# Nanobody substitutions at an interface with Cys-tRNA(Pro)/Cys-tRNA(Cys) deacylase

The target was Cys-tRNA(Pro)/Cys-tRNA(Cys) deacylase from Chloroflexota.

Target sequence: MTINNVTRFLDSKKVKYQAFELPAEKLGAIESARLLGVSPKQVFKTIVVLRNKPGKPILAVVPGGSEVDLKALASAVGEKKLQLSTQAEAEKLTGLLAGGISPLALLNKGFQVWLDQSARNFDEIHISGGQRGLNIRLPVDALITLTNARMAVISHPENNQ

Starting nanobody, numbered sequentially: QLQLQESGPGLVKPSETLSLTCTVSGGSVSSRFFIWGWIRQPPGKGLEWIGHIYYDGTTDYNPSLENRVTISVDTSKNQFSLKLSSVTAADTAVYYCARGPRIYGPDGPMQVAYRGQGTLVTVSS

Co-folded model of the target and the binder:
Amino acid sequence: MTINNVTRFLDSKKVKYQAFELPAEKLGAIESARLLGVSPKQVFKTIVVLRNKPGKPILAVVPGGSEVDLKALASAVGEKKLQLSTQAEAEKLTGLLAGGISPLALLNKGFQVWLDQSARNFDEIHISGGQRGLNIRLPVDALITLTNARMAVISHPENNQ
Amino acid sequence: QLQLQESGPGLVKPSETLSLTCTVSGGSVSSRFFIWGWIRQPPGKGLEWIGHIYYDGTTDYNPSLENRVTISVDTSKNQFSLKLSSVTAADTAVYYCARGPRIYGPDGPMQVAYRGQGTLVTVSS
Repeated sequence: MTINNVTRFLDSKKVKYQAFELPAEKLGAIESARLLGVSPKQVFKTIVVLRNKPGKPILAVVPGGSEVDLKALASAVGEKKLQLSTQAEAEKLTGLLAGGISPLALLNKGFQVWLDQSARNFDEIHISGGQRGLNIRLPVDALITLTNARMAVISHPENNQ
Repeated sequence: QLQLQESGPGLVKPSETLSLTCTVSGGSVSSRFFIWGWIRQPPGKGLEWIGHIYYDGTTDYNPSLENRVTISVDTSKNQFSLKLSSVTAADTAVYYCARGPRIYGPDGPMQVAYRGQGTLVTVSS
């Protein structure tokens, strides 16, 4: 069933995936995990990270309950310093609303994708399907192949509070 | 907090209809963001998805069972039910009612987010 350009793309590549409908609002990975009935560690959010010099942003794909480790990511990418985007910057740079940002919706934008190493703890993970209310569960290997993702330890746990 | 409780006869004669009800508390069967379903585990085997129902009465059934399965919802009682006709010994299993996130598309197993404790149904003379 075609829902948007992401699901059309996945179908064209014959990827085995499952699409879920969530409330069409800005949900975080923790809330999405509750609604999906899975661990927050299996639901990955996409964070737009800015380079300190000219160049395309980086998409850091990290699990719920974690934050981007900017020092670790900078070292992996080969940059001295990286900055988190604001929500407004992320939306402007991607053309997507926060809560709907997905590396699968941005394949032709030239963003480098970095996937947190913890994704390897699962055969499949959940990510946004490129719009609010659409969540996709798909194989990690398929995500890596389709996005040319590089992998590293690029997250650390969030503060609980 | 969501609770799901299976009820119904634990013993069913061959060729008769297995009938179970799931009573939902701490949630509403009328919610458009969830599906309500039945899974079972025969002795010594893995979990098998039977089917599920949406808030609007739309159903998706396991193709291997679809000609014998009816799932229905009763919003006034906040319940949903399973009827499995023409049972044989192969239908002996622990039956669970479950809630999962709404799936896009017509067919496929539900992702079980919550389930009841389960009830054993034995098919025997």

All structures and outcomes below were computed from a model and, although plausible, have not been checked by experiment.

## CDR1 and CDR3 side chains

The first design, Phe34Asn, replaced a binder CDR1 ring that rested on target Leu35. The calculation disfavored it. No reliable pose emerged, possibly because a small, polar amide could not cover the leucine as the ring had.

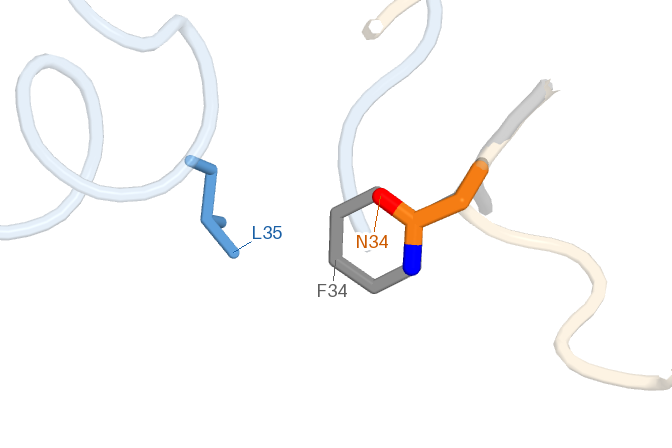
Phe34Asn overlaid on the earlier pose beside target Leu35, with the old side chain gray, the new one orange and target residues blue. Throughout, dashed lines are the polar contacts of just the one model drawn; only those that persist from model to model count as bonds in the text.

In CDR3, Tyr104Gln changed a residue that contacted target Ile3, Ala19, Phe20, Glu21 and Leu134 and shared a backbone hydrogen bond with Ala19. This was expected to reduce affinity. The complex was uncertain, and glutamine may have been too polar for this largely hydrophobic patch.

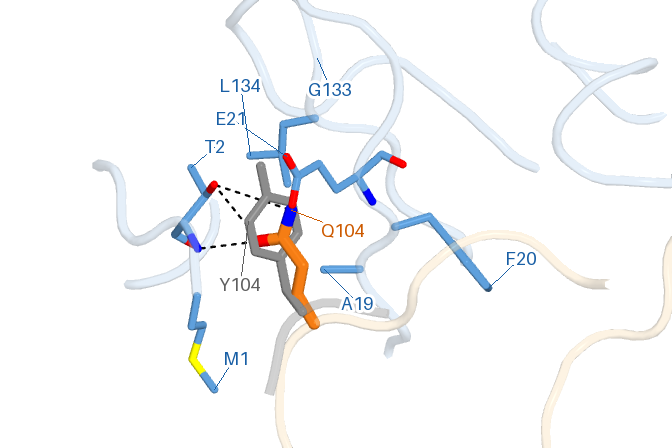
Tyr104Gln with target Ala19, Phe20, Glu21 and Leu134.

Gln111Leu replaced an amide that lay against target Phe20 and hydrogen-bonded to Arg137 and the Leu36 backbone. It was predicted to be severely damaging. The binder could not be placed confidently, probably because a leucine side chain can make neither bond.

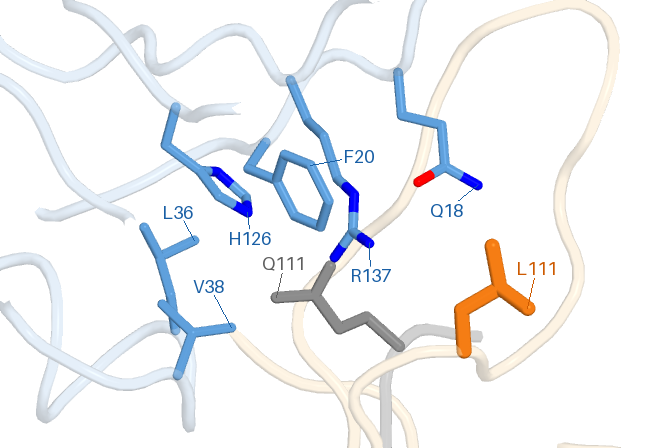
Gln111Leu with target Phe20, Leu36, His126 and Arg137.

Tyr114Phe removed the hydroxyl from a residue that only grazed target Arg34. The substitution was predicted to be tolerated, with no clear change, so the starting sequence remained the working design. Phenylalanine made similarly faint contact, suggesting that the hydroxyl contributed little here, while binder Arg99 came near the like-charged Arg34.

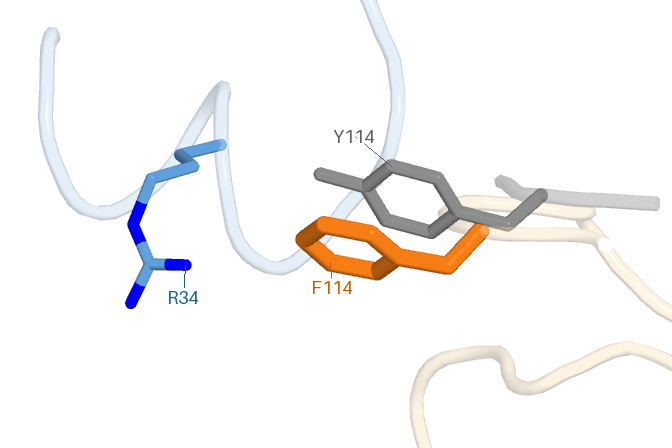
Tyr114Phe beside target Arg34.

## CDR3 around the target strand from Gln18 to Glu21

Ile103Pro altered a residue in light contact with target Gln18, Ala19 and Phe20. Strongly favored by the calculation, it became the working design. Proline only brushed Ala19 and Phe20, although binder Phe33 gained packing against target Glu21. The proline ring may have steadied a loop shape that suited this sequence.

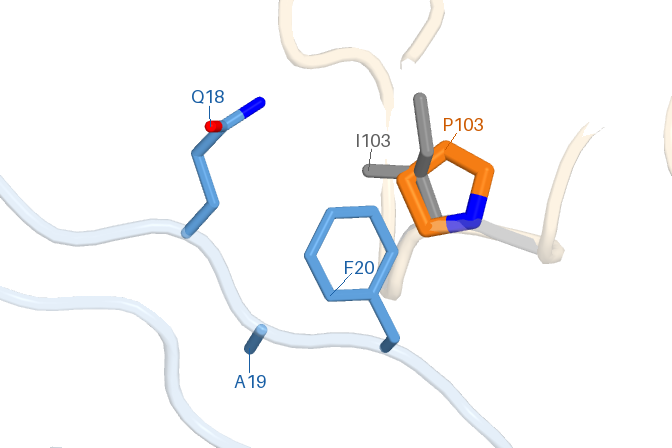
Ile103Pro with target Gln18, Ala19 and Phe20.

Pro101Phe/Pro103Val exchanged two prolines, the first seated on target Phe20 and Leu36, the second skimming Ala19 and Phe20. The pair was expected to reduce affinity sharply. No dependable pose resulted. Crowding by phenylalanine or a looser loop could have been responsible, but the substitutions were not separated.

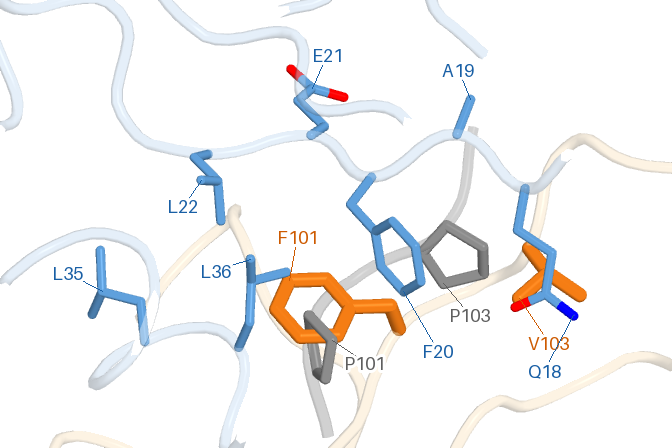
Pro101Phe/Pro103Val with target Ala19, Phe20 and Leu36.

Tyr104Leu/Val112Leu changed the tyrosine, whose contacts now also included target Met1, and a valine at the fringe of target Gly37. This design was disfavored by the calculation. Leu104 kept the Ala19 backbone bond but lost Met1 and Leu134, Leu112 made no lasting contact, and binder Gln111 lost its bond to target Arg137. Either substitution could have caused the decline.

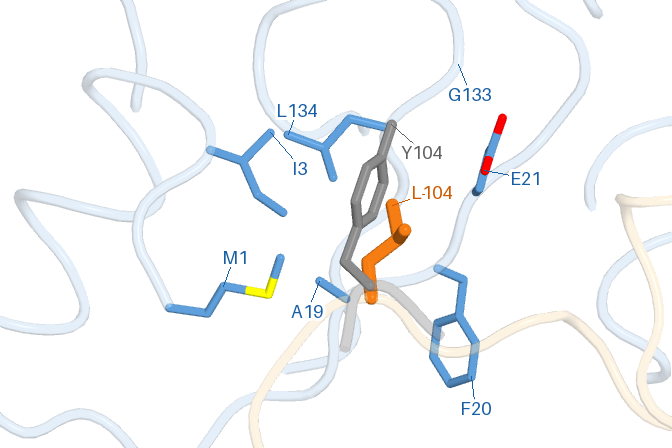
Tyr104Leu with target Met1, Ile3, Ala19 and Leu134.

Pro101Glu/Gln111Val replaced two residues that both met target Phe20 and Leu36, the glutamine also bonding to Arg137. The combination was predicted to be highly damaging, and its binding geometry was unresolved. A charge beside hydrophobic residues and the loss of the amide's hydrogen bonds were both plausible causes.

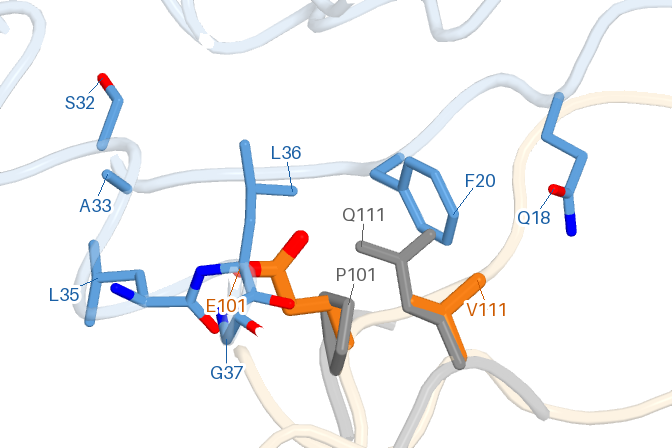
Pro101Glu/Gln111Val overlaid on the earlier pose, with target Phe20, Leu35 and Leu36.

Thr58Arg/Tyr104Val altered a CDR2 threonine with no stable target contact, together with the tyrosine spanning target Met1, Ile3, Ala19 to Glu21 and Leu134. The pair was predicted to be advantageous and joined Pro103 in the working design. Val104 packed against just Ile3 and Ala19 and kept the backbone bond, while Arg58 made no persistent contact. Contacts alone did not explain the gain. Valine's preference for an extended backbone may have helped it pair with the target strand, though a contribution from Arg58 could not be excluded.

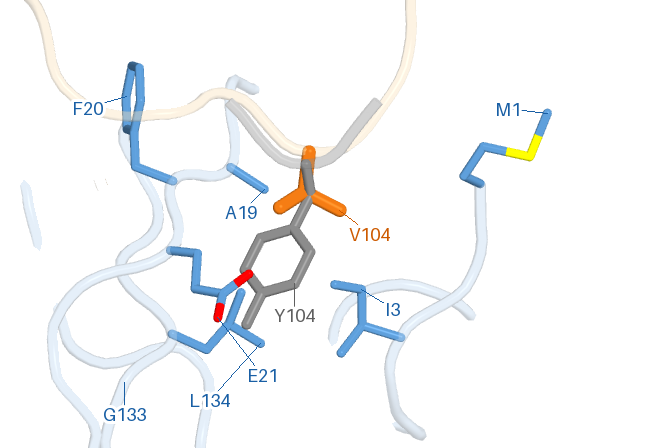
Tyr104Val with target Met1, Ile3, Ala19 and Leu134.

## The flanks and center of CDR3

Ala113Leu enlarged a residue that lightly touched target Arg34, Leu35, Leu36 and Gly37, at the end of a helix. The calculation strongly disfavored it. Leucine packed only against Gly37, which suggested too little room for a larger side chain beside the helix.

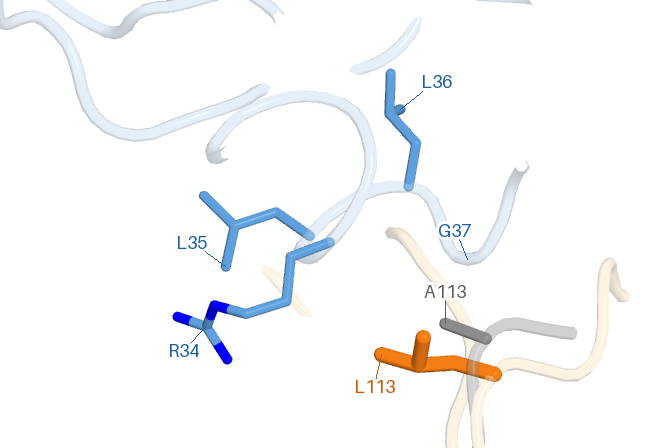
Ala113Leu with target Arg34, Leu35, Leu36 and Gly37.

Pro103Ile restored the starting residue where proline by then rested on target Phe20. It was expected to enhance affinity and was carried into the working design. Isoleucine contacted both Gln18 and Phe20, binder Gly105 gained a backbone hydrogen bond with target Ala19, and binder Pro106 settled against target Tyr17. The preference at position 103 had thus reversed, perhaps because replacing the neighboring tyrosine with valine let the loop follow the strand further.

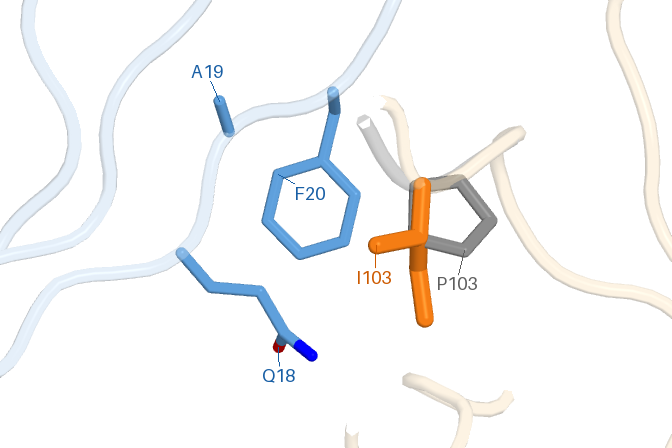
Pro103Ile with target Gln18, Ala19 and Phe20.

Val104Trp replaced the valine that lay along target Ala19, Phe20 and Glu21 and bonded to the Ala19 backbone. A large reduction in affinity was expected. The model found no convincing pose, and the bulky indole may have obstructed the close approach of the two backbones.

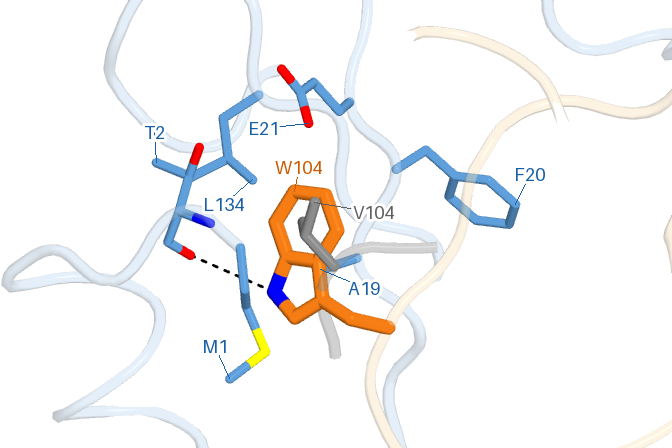
Val104Trp with target Ala19, Phe20, Glu21 and Leu134.

Gly108Tyr added a side chain where the binder only just reached target Gln18. It was predicted to be very damaging. Tyrosine found no steady partner, the hydrogen bonds from binder Gly105 to target Ala19 and from binder Tyr114 to target Arg34 disappeared, and binder Arg99 moved away from Arg34. These scattered changes suggested that the loop's shape depended on glycine.

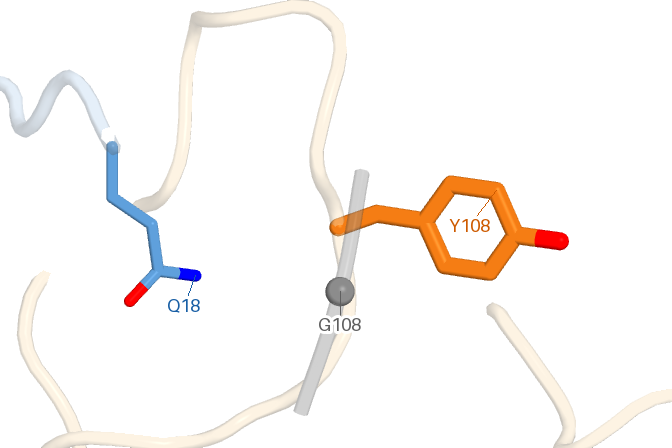
Gly108Tyr beside target Gln18.

Arg102Glu reversed the charge of a residue that held target Glu21 through packing, a salt bridge and a backbone hydrogen bond. This design was heavily disfavored by the calculation. Its pose was unreliable, consistent with repulsion between two carboxylates replacing the salt bridge.

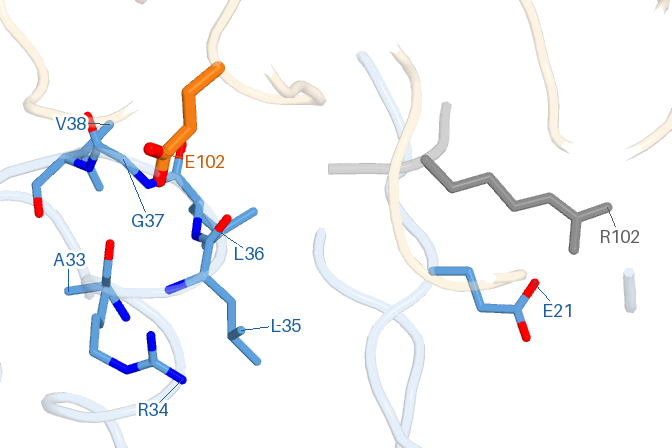
Arg102Glu overlaid on the earlier pose, with target Glu21 and Ala33 to Val38.

Gly105Leu changed a residue whose backbone hydrogen-bonded to that of target Ala19. The substitution was expected to reduce affinity greatly. Leucine kept the bond and reached target Ile3, but binder Pro106 lost its contact with target Tyr17. Accommodating the side chain probably displaced the adjoining part of the loop.

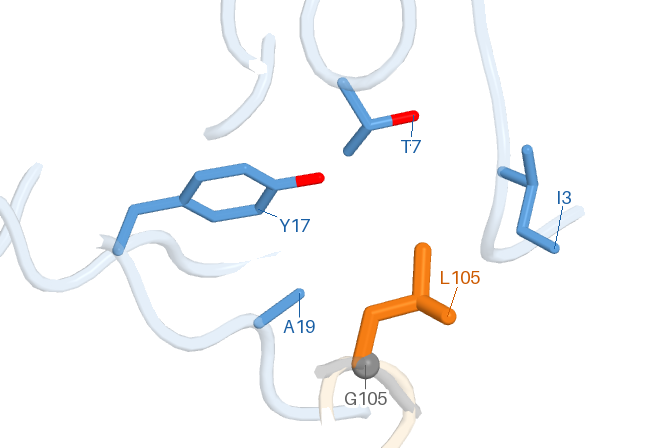
Gly105Leu with target Ile3, Thr7, Tyr17 and Ala19.

## The interface as a whole

The best design overall, strongly favored by the calculation over the start, differed from it only by Thr58Arg/Tyr104Val, since position 103 had returned to isoleucine.

Final sequence: QLQLQESGPGLVKPSETLSLTCTVSGGSVSSRFFIWGWIRQPPGKGLEWIGHIYYDGRTDYNPSLENRVTISVDTSKNQFSLKLSSVTAADTAVYYCARGPRIVGPDGPMQVAYRGQGTLVTVSS

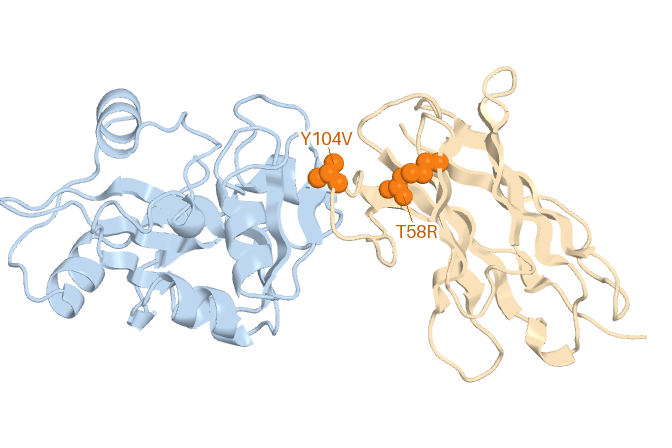
The final complex, with the target pale blue, the binder pale orange and the substituted side chains, Arg58 and Val104, as orange spheres.

The predictions favored a CDR3 that paired with the target strand, using the backbones of binder Arg102, Val104 and Gly105 to bond with target Glu21 and Ala19. In the confidently modelled final complex, binder Arg32 and Arg102 supplied positive charge for Glu21. Hydrophobic cover came from binder Phe33 on target Leu22 and Pro23, Phe34 on target Leu35, and the compact Pro101 on target Phe20 and Leu36. Binder Gln111 provided a polar partner for target His126, Arg137 and the Leu36 backbone.

At binder positions 103 and 104, the calculation preferred the β-branched pair of isoleucine and valine, assessed alongside Arg58, whereas proline was the better residue at 103 when tyrosine followed it. It argued against a polar amide at 34 or 104, tryptophan at 104, negative charge at 102 and an aliphatic residue at 111. It also favored keeping Gly105, Gly108 and Ala113 small, even where a larger side chain offered a new contact.